Side-chain swaps in an antibody Fv against an Archaeoglobus UPF0033 protein

The binder covers two helices and the neighbouring loops of a UPF0033 domain-containing protein from Archaeoglobus. Prolines and other nonpolar side chains fill part of this surface, with acidic and basic residues alongside. All structures and effects here come from computation, and none has been measured in an experiment.

Target, possibly one domain of the full protein: MELKLIERGDFHELDCRNMVCPYPVIITKLAMQKVDRLEVLTNNPPSVRDIEKIAEKEGWRVEKRRDGEVWRIRIWR

Starting Fv: VH: QVQLQQSGGGLVQPGGSMKIFCAASGFPLSDFLLDWVRQSPEKGLEWVAEIIFFIEDSETYYAESVKGRFTITRDDSKSRMSLQMNSLRAEDTGIYYCSGRRNDHRYWGQGTTVTVSS VL: DIQLTQTPLSLPVSLGDQASISCRSSQSLVLSGSTYAVHWYLQKPGQSPKLLIYKGTQRQSGVPDRFSGSGSGTDFTLKISSVEAEDLGVYFCSQTFDRITFGGGTKLEIK

Folding the sequences together gives this model.
């Protein structure tokens, strides 16, 4: 699975919609090794839980919002 | 040819400890998303724990029923993972399966029995 | 937690009968379009589970075409068009929307 990051202002966007646990957290951790400000999109609530855990474990700030069925999770350091 | 080979298990008293193992052949252990799944007559098939491998580290996840008592570790030199089970209870009795996903395929080990009884 | 409820718990059949097993989820398991995070396994005594149907409807390689899966968001069905002796055992549905969980099982047995 290829890592696709798109610059959106100060954040890089990572689209994980239509993926299920644990793939969004895997791809998110790979992206955290490449950028310092990341917004992850997922429509899989278990993945939101896991992304928050890994970001907090790594000392990243976490902010999330829900837009319909899609979660937008911003993590940065 | 991918194989997940399990070892360990047996009888242990309540409160005791046990370690069980899962070894992969055919591909490096780090190619797999690995789970432990157990089976008992009372609860059926129940997810226990997962390990996700990364180049320098790994991430582990546990069912609430085992969190704090069970620990997955990896040993890349032997191409295996282990499940350390502490503070065992009667409800931990069952057949423990190693299960792994690689490239959209799911593989299962043969199972190992853990019996927690006085 | 995602709960999977299977019915019936026991399904006695004669060889050659059609069999139908139901799996109901406490929440939607839709992945994309008409694919679902639902899978079906057969477990024979002393063996690990073996995958039959994945993503709700897809037969695993080597699985006979007498097995078919169908369903929607929360309700899923496994059908066996003509039961053979090798089909006897316990059937489980599972979900992978979150960490894998399983239904309670359905024992397919000769009446």
């Amino acid at each position: 699975m290829e890592l696709k990051l798109i610059e959106r202002g100060d954040f890089h966007e990572l689209d994980c919609r239509n993926m299920v646990c644990p793939y969004p957290v895997i791809i998110t951790k790979l992206a955290m090794q490449k950028v310092d400000r990341l917004e992850v999109l997922t429509n899989n609530p278990p993945s939101v839980r896991d992304i928050e855990k890994i970001a907090e474990k790594e000392g990243w700030r976490v902010e999330k919002r829900r837009d319909g069925e899609v979660w937008r999770i911003r993590i940065w350091r | 040819q991918v194989q997940l080979q399990q070892s360990g298990g047996g009888l242990v008293q309540p409160g005791g400890s046990m370690k069980i193992f899962c070894a992969a052949s055919g591909f490096p252990l780090s190619d797999f998303l690995l789970d432990w799944v157990r089976q008992s007559p009372e609860k059926g098939l129940e997810w226990v724990a997962e390990i996700i491998f990364f180049i320098e580290d790994s991430e582990t996840y546990y069912a609430e029923s085992v969190k704090g008592r069970f620990t997955i570790t990896r040993d890349d030199s032997k191409s295996r993972m282990s499940l350390q089970m502490n503070s065992l209870r009667a409800e931990d009795t069952g057949i423990y399966y190693c299960s792994g996903r690689r490239n959209d395929h799911r593989y299962w080990g043969q199972g190992t029995t853990v019996t927690v009884s006085s | 937690d995602i709960q999977l409820t299977q019915t019936p718990l026991s399904l006695p059949v004669s060889l050659g009968d059609q069999a139908s097993i139901s799996c109901r989820s406490s929440q939607s398991l839709v992945l994309s379009g008409s694919t679902y995070a639902v899978h079906w396994y057969l477990q024979k005594p002393g063996q690990s589970p073996k995958l039959l149907i994945y993503k709700g409807t897809q037969r695993q390689s080597g699985v006979p075409d007498r097995f078919s899966g169908s369903g929607s968001g929360t309700d899923f069905t496994l059908k066996i068009s003509s039961v053979e002796a090798e089909d006897l055992g316990v059937y489980f549905c599972s979900q992978t929307f979150d960490r894998i969980t399983f239904g309670g099982g359905t024992k397919l047995e000769i009446k």

H: and L: mark the binder's heavy and light chains, each numbered sequentially rather than by an antibody scheme. Residues without a prefix belong to the target.

The starting design is the current lead at the outset. Its H:L33, H:I52 and H:F54 cover the patch around P22 and I26, while H:D57 and H:E59 pair with target lysines. CDR-L3 lies along N44, P45, P46, R49 and D50.

Swapping L:L31T in CDR-L1 together with L:D98R in CDR-L3 is predicted to be strongly deleterious. In the current lead, L:L31 rests on V20, and L:D98 lies against P46 and forms a salt bridge with R49. The variant has no reliable pose. Arginine facing R49 could turn attraction into repulsion, but the two swaps cannot be separated.

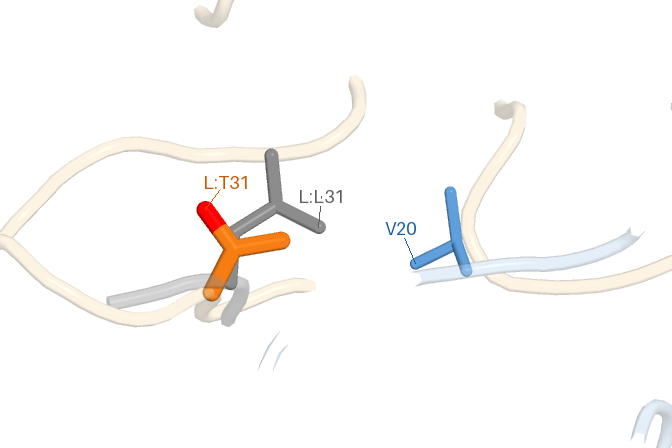
L:L31T near V20, overlaid on the earlier pose, with the old side chain gray, the new one orange and target residues blue. Here and below, any dashes link polar atoms that lie close in one sampled model; the discussion ignores those that don't recur across predictions.

H:F54Y with L:F97R is also predicted to be strongly deleterious. H:F54, in CDR-H2, packs against I26 and K29. L:F97, in CDR-L3, covers P45 and P46 and makes a backbone hydrogen bond to N44. The variant's placement is uncertain. Arginine seems a poor substitute for a flat ring against prolines, though the added tyrosine hydroxyl may contribute too.

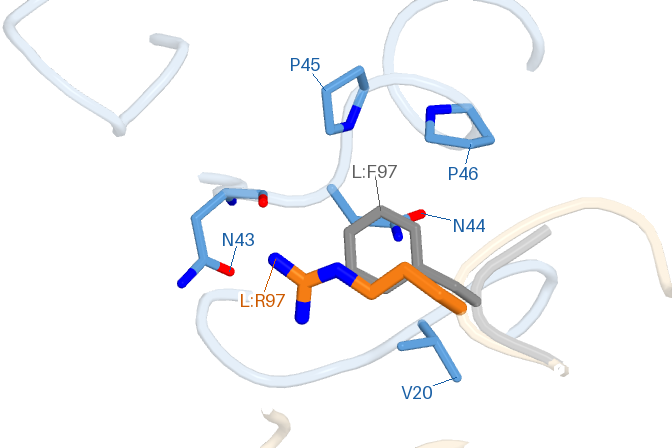
L:F97R overlaid on the earlier pose, with V20, N43, N44, P45 and P46.

Pairing H:F54Y with the CDR-L3 swap L:R99N is predicted to be highly deleterious. L:R99 touches C21 and forms a salt bridge with D50, despite lying near the like-charged R49. Asparagine is shorter and cannot supply that charge pair. No dependable pose emerges, and the share due to H:F54Y remains unknown.

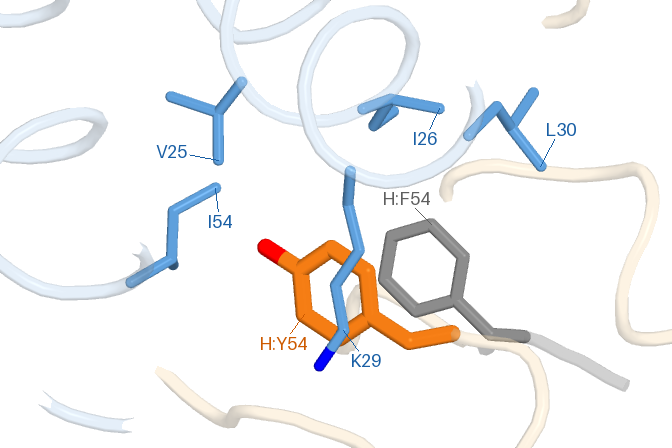
H:F54Y with V25, I26, K29, L30 and I54.

The CDR-H2 swap H:I52L is predicted to be neutral. Leucine packs on P22 and I26 just as isoleucine does, suggesting that either aliphatic shape fits. H:I55 gains contact with L30, while H:D57 loses its salt bridge to K29 and H:E59 stops packing on K57. The current lead keeps isoleucine.

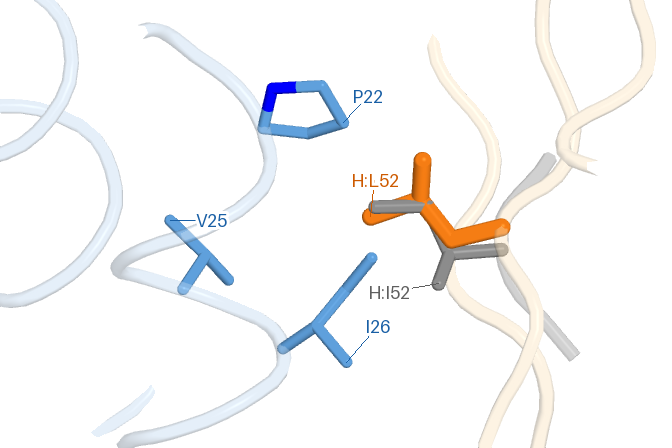
H:I52L with P22, V25 and I26.

A variant carrying H:S58Y and L:F97H is predicted to be deleterious. H:S58, in CDR-H2, only grazes K57, and tyrosine adds considerable bulk there. Histidine keeps a ring at L:97 but offers the prolines a smaller, more polar face. With no trustworthy pose, either swap could be responsible.

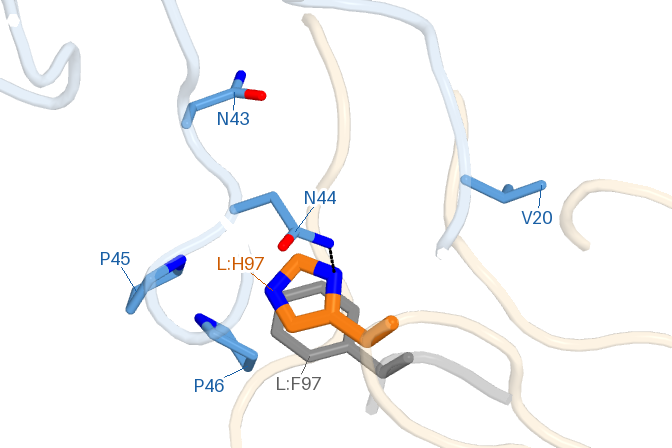
L:F97H with V20, N43, N44, P45 and P46.

Alone, H:S58T is predicted to be strongly deleterious. The variant has no settled pose, and serine's faint contact with K57 does not explain so large an effect. A bigger side chain may disturb the loop between H:D57 and H:E59.

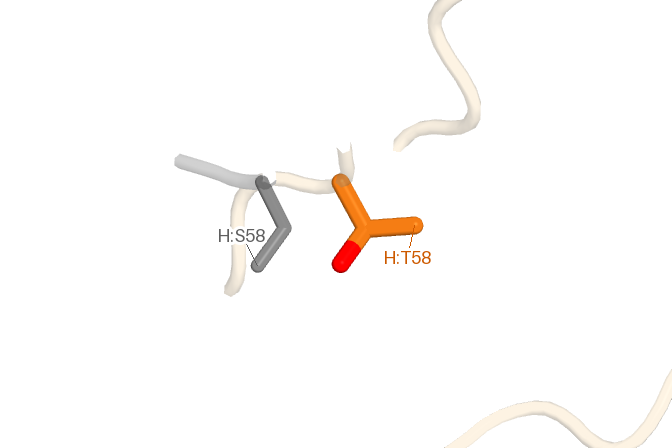
H:S58T, with no target residue near enough to draw.

The combination of H:E59D and L:F97M is predicted to be severely deleterious. H:E59, in CDR-H2, bridges to K29 and K57 and packs on I54 and K57, although the acidic E58 is close. Aspartate keeps the charge with less reach, and methionine stays nonpolar without a ring. Either loss might matter, and the modelled pose is too uncertain to say.

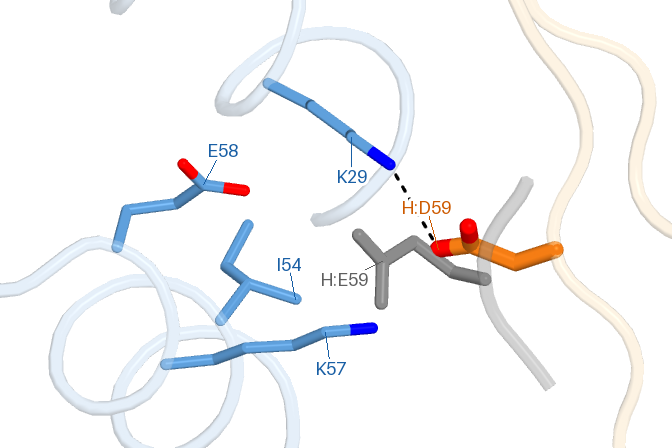
H:E59D with K29, I54, K57 and E58.

Trimming a ring with H:F54A is predicted to be deleterious. A methyl group is unlikely to span I26 and K29 as phenylalanine does, and the variant cannot be placed reliably. That packing may help steady the starting design.

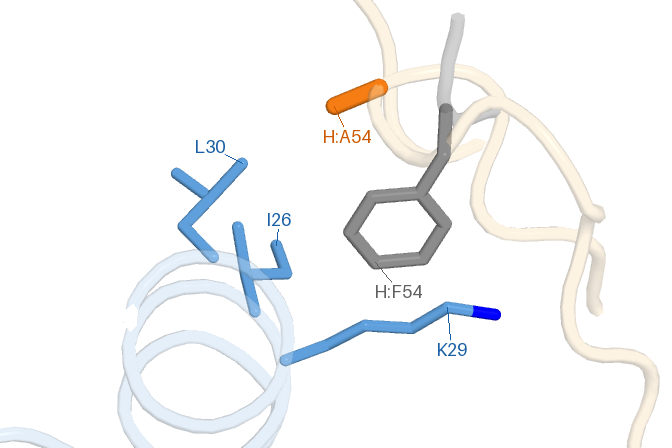
H:F54A overlaid on the earlier pose, with I26, K29 and L30.

L:D98N is predicted to be strongly deleterious. Asparagine is about the size of aspartate and could in principle still lie against P46, but it lacks the charge to pair with R49. No convincing pose is found, and the near match in shape points to charge as the cause.

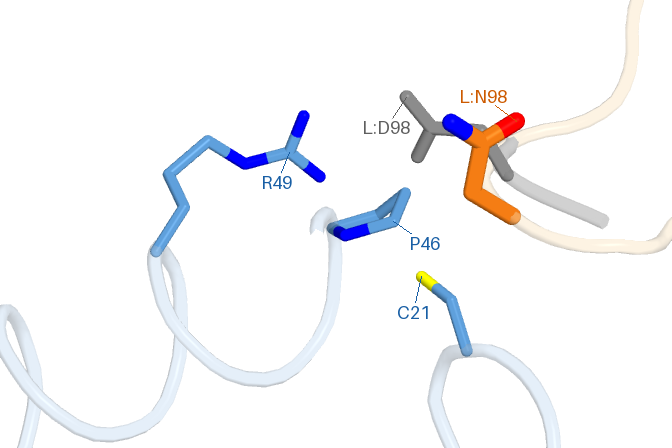
L:D98N overlaid on the earlier pose, with C21, P46 and R49.

The CDR-H2 swap H:E50Y is predicted to be strongly beneficial. Glutamate hardly reaches P22, whereas tyrosine packs against it. An aromatic face probably suits the proline ring better than a carboxylate that is costly to bury. The light chain's contacts shift too: L:L31 meets N18, and L:K55 packs on V20 and hydrogen bonds to the N18 backbone. Packing is lost between H:L33 and I26, H:E59 and K57, and L:R99 and C21. This variant becomes the current lead.

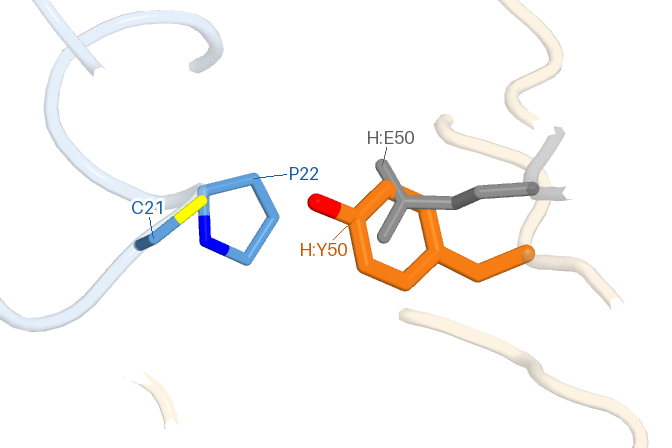
H:E50Y with C21 and P22.

Adding H:L29I and H:F54T is predicted to be beneficial. H:29, in CDR-H1, has no lasting target contact with either side chain. Threonine gives up phenylalanine's packing on I26, K29 and L30, while H:L33 regains I26 and H:E59 now packs on K29. The ring is therefore dispensable in this setting, unlike what H:F54A suggests for the starting design, perhaps because H:Y50 now steadies the interface. Neither swap can be credited alone, and both pass into the current lead.

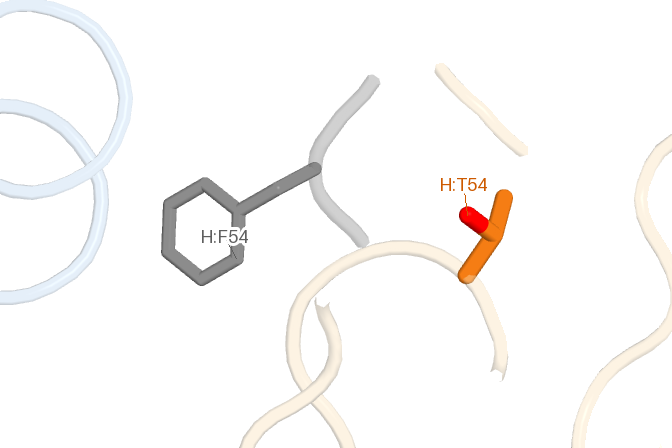
H:F54T, with the old binder overlaid on the new pose and no target residue near enough to draw.

In CDR-L2, L:K55L is predicted to be strongly deleterious. Leucine cannot donate lysine's hydrogen bond to the N18 backbone, and it only brushes V20. L:L31 picks up N44, while H:E59 loses I54. The site appears to favor a long side chain with a polar tip.

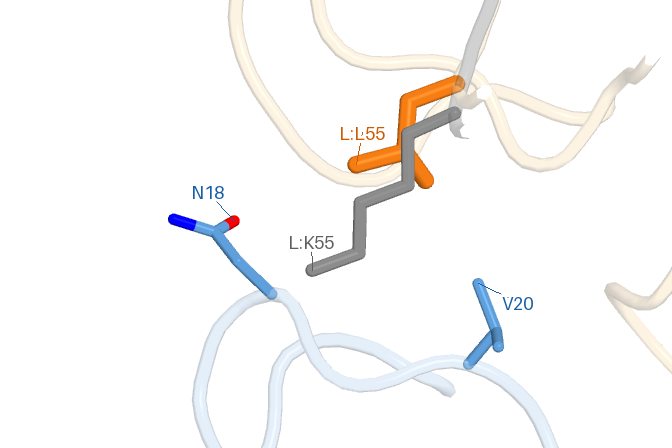
L:K55L with N18 and V20.

H:Y50N is predicted to be highly deleterious. It replaces the ring against P22 with a small amide and leaves no well-defined pose. Since both glutamate and asparagine fare worse than tyrosine, a broad packing surface seems to matter beyond simply removing a charge.

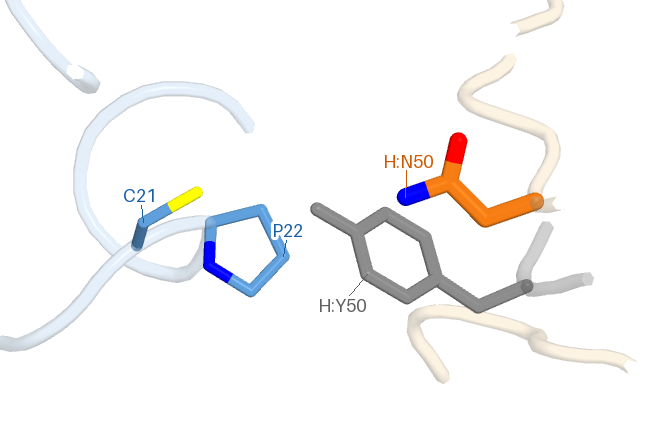
H:Y50N with C21 and P22.

The prediction for H:N103R, in CDR-H3, is neutral. Both side chains merely skim Y23, so the extra length and charge apparently find no useful partner. The current lead retains asparagine.

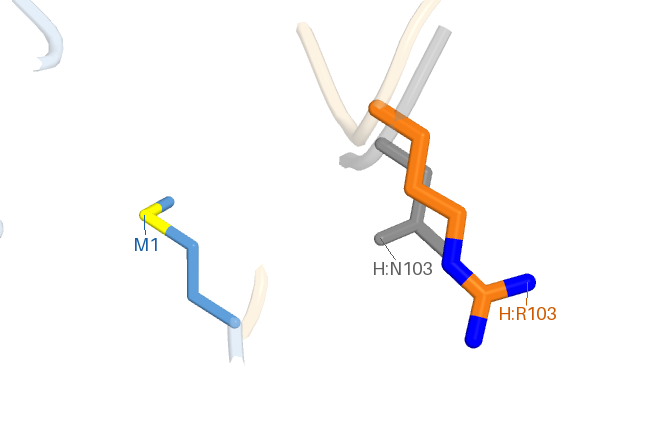
H:N103R with M1.

Together, H:F53I in CDR-H2 and H:R101V in CDR-H3 are predicted to be deleterious. Isoleucine loses phenylalanine's light touch on I26. Valine packs on Y23, where arginine only grazes C21, P22 and Y23, and L:L31 and L:T35 gain contact with N44 and N18, respectively. These contacts do not account for the decline, and neither swap is tested alone.

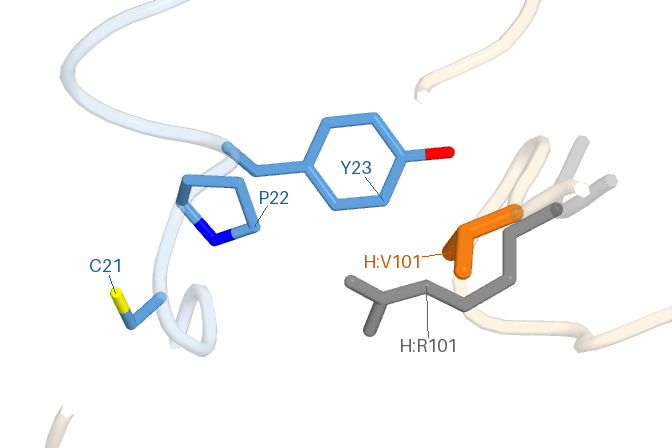
H:R101V with C21, P22 and Y23.

The double swap L:F97K and L:R99L is predicted to be strongly deleterious. Lysine keeps the backbone hydrogen bond to N44 but packs on that residue instead of P45 and P46. Leucine escapes the like charge of R49, but forfeits the D50 salt bridge and barely reaches C21. Elsewhere, H:I55 meets Q33, and hydrogen bonds form from H:N103 to Y23 and from L:T35 to N18, while H:D57 loses K29 and L:T96 loses V20. The gains seem unable to offset the lost proline packing and charge pairs.

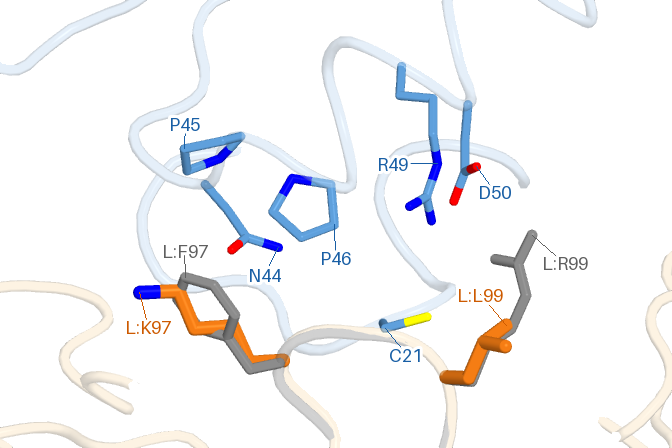
L:F97K and L:R99L with C21, N44, P45, P46, R49 and D50.

L:D98M is predicted to be severely deleterious. Methionine might cover P46, but it cannot form the salt bridge to R49, and the variant has no reliable pose. As with asparagine, the missing negative charge is the likely reason.

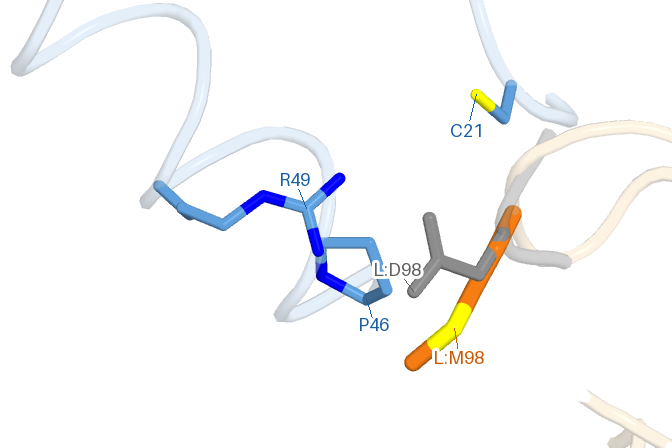
L:D98M overlaid on the earlier pose, with C21, P46 and R49.

The best design carries H:L29I, H:E50Y and H:F54T. It is predicted to be a large improvement on the start, and its interface is modelled with confidence.

Final Fv: VH: QVQLQQSGGGLVQPGGSMKIFCAASGFPISDFLLDWVRQSPEKGLEWVAYIIFTIEDSETYYAESVKGRFTITRDDSKSRMSLQMNSLRAEDTGIYYCSGRRNDHRYWGQGTTVTVSS VL: DIQLTQTPLSLPVSLGDQASISCRSSQSLVLSGSTYAVHWYLQKPGQSPKLLIYKGTQRQSGVPDRFSGSGSGTDFTLKISSVEAEDLGVYFCSQTFDRITFGGGTKLEIK

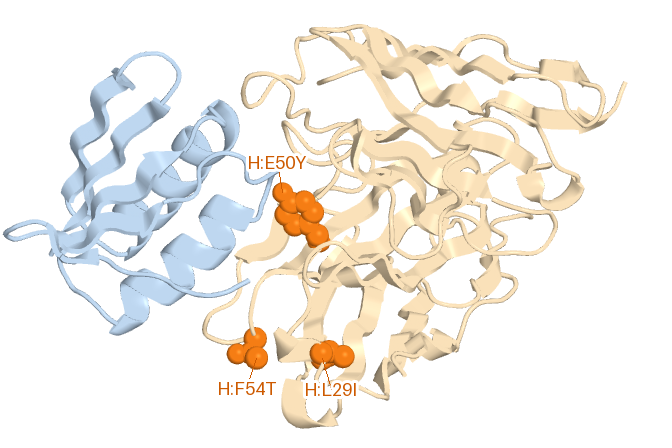
The final complex, with the target pale blue, the binder pale orange and side chains that differ from the start as orange spheres.

The predictions favor nonpolar cover for P22 and I26: an aromatic ring at H:50, supported by H:L33 and either isoleucine or leucine at H:52. Along the target's N18 to C21 loop, they favor lysine at L:55, which combines packing with a hydrogen bond. L:L31, L:S32 and L:T96 add contacts there in the final model.

They also favor keeping the charge pairs, above all L:D98 with R49. L:R99 with D50, H:E59 with K29 and K57, and L:F97 over P45 and P46 look worth preserving, though they are changed only in double swaps. H:D57 also pairs with K29. There is more freedom at H:103, and H:54 can do without its ring in the company of H:Y50 and H:I29. The changes to avoid are removing the acid at L:98, putting a small polar residue at H:50, stripping the polar tip from L:55, and enlarging H:S58, even though it scarcely meets the target.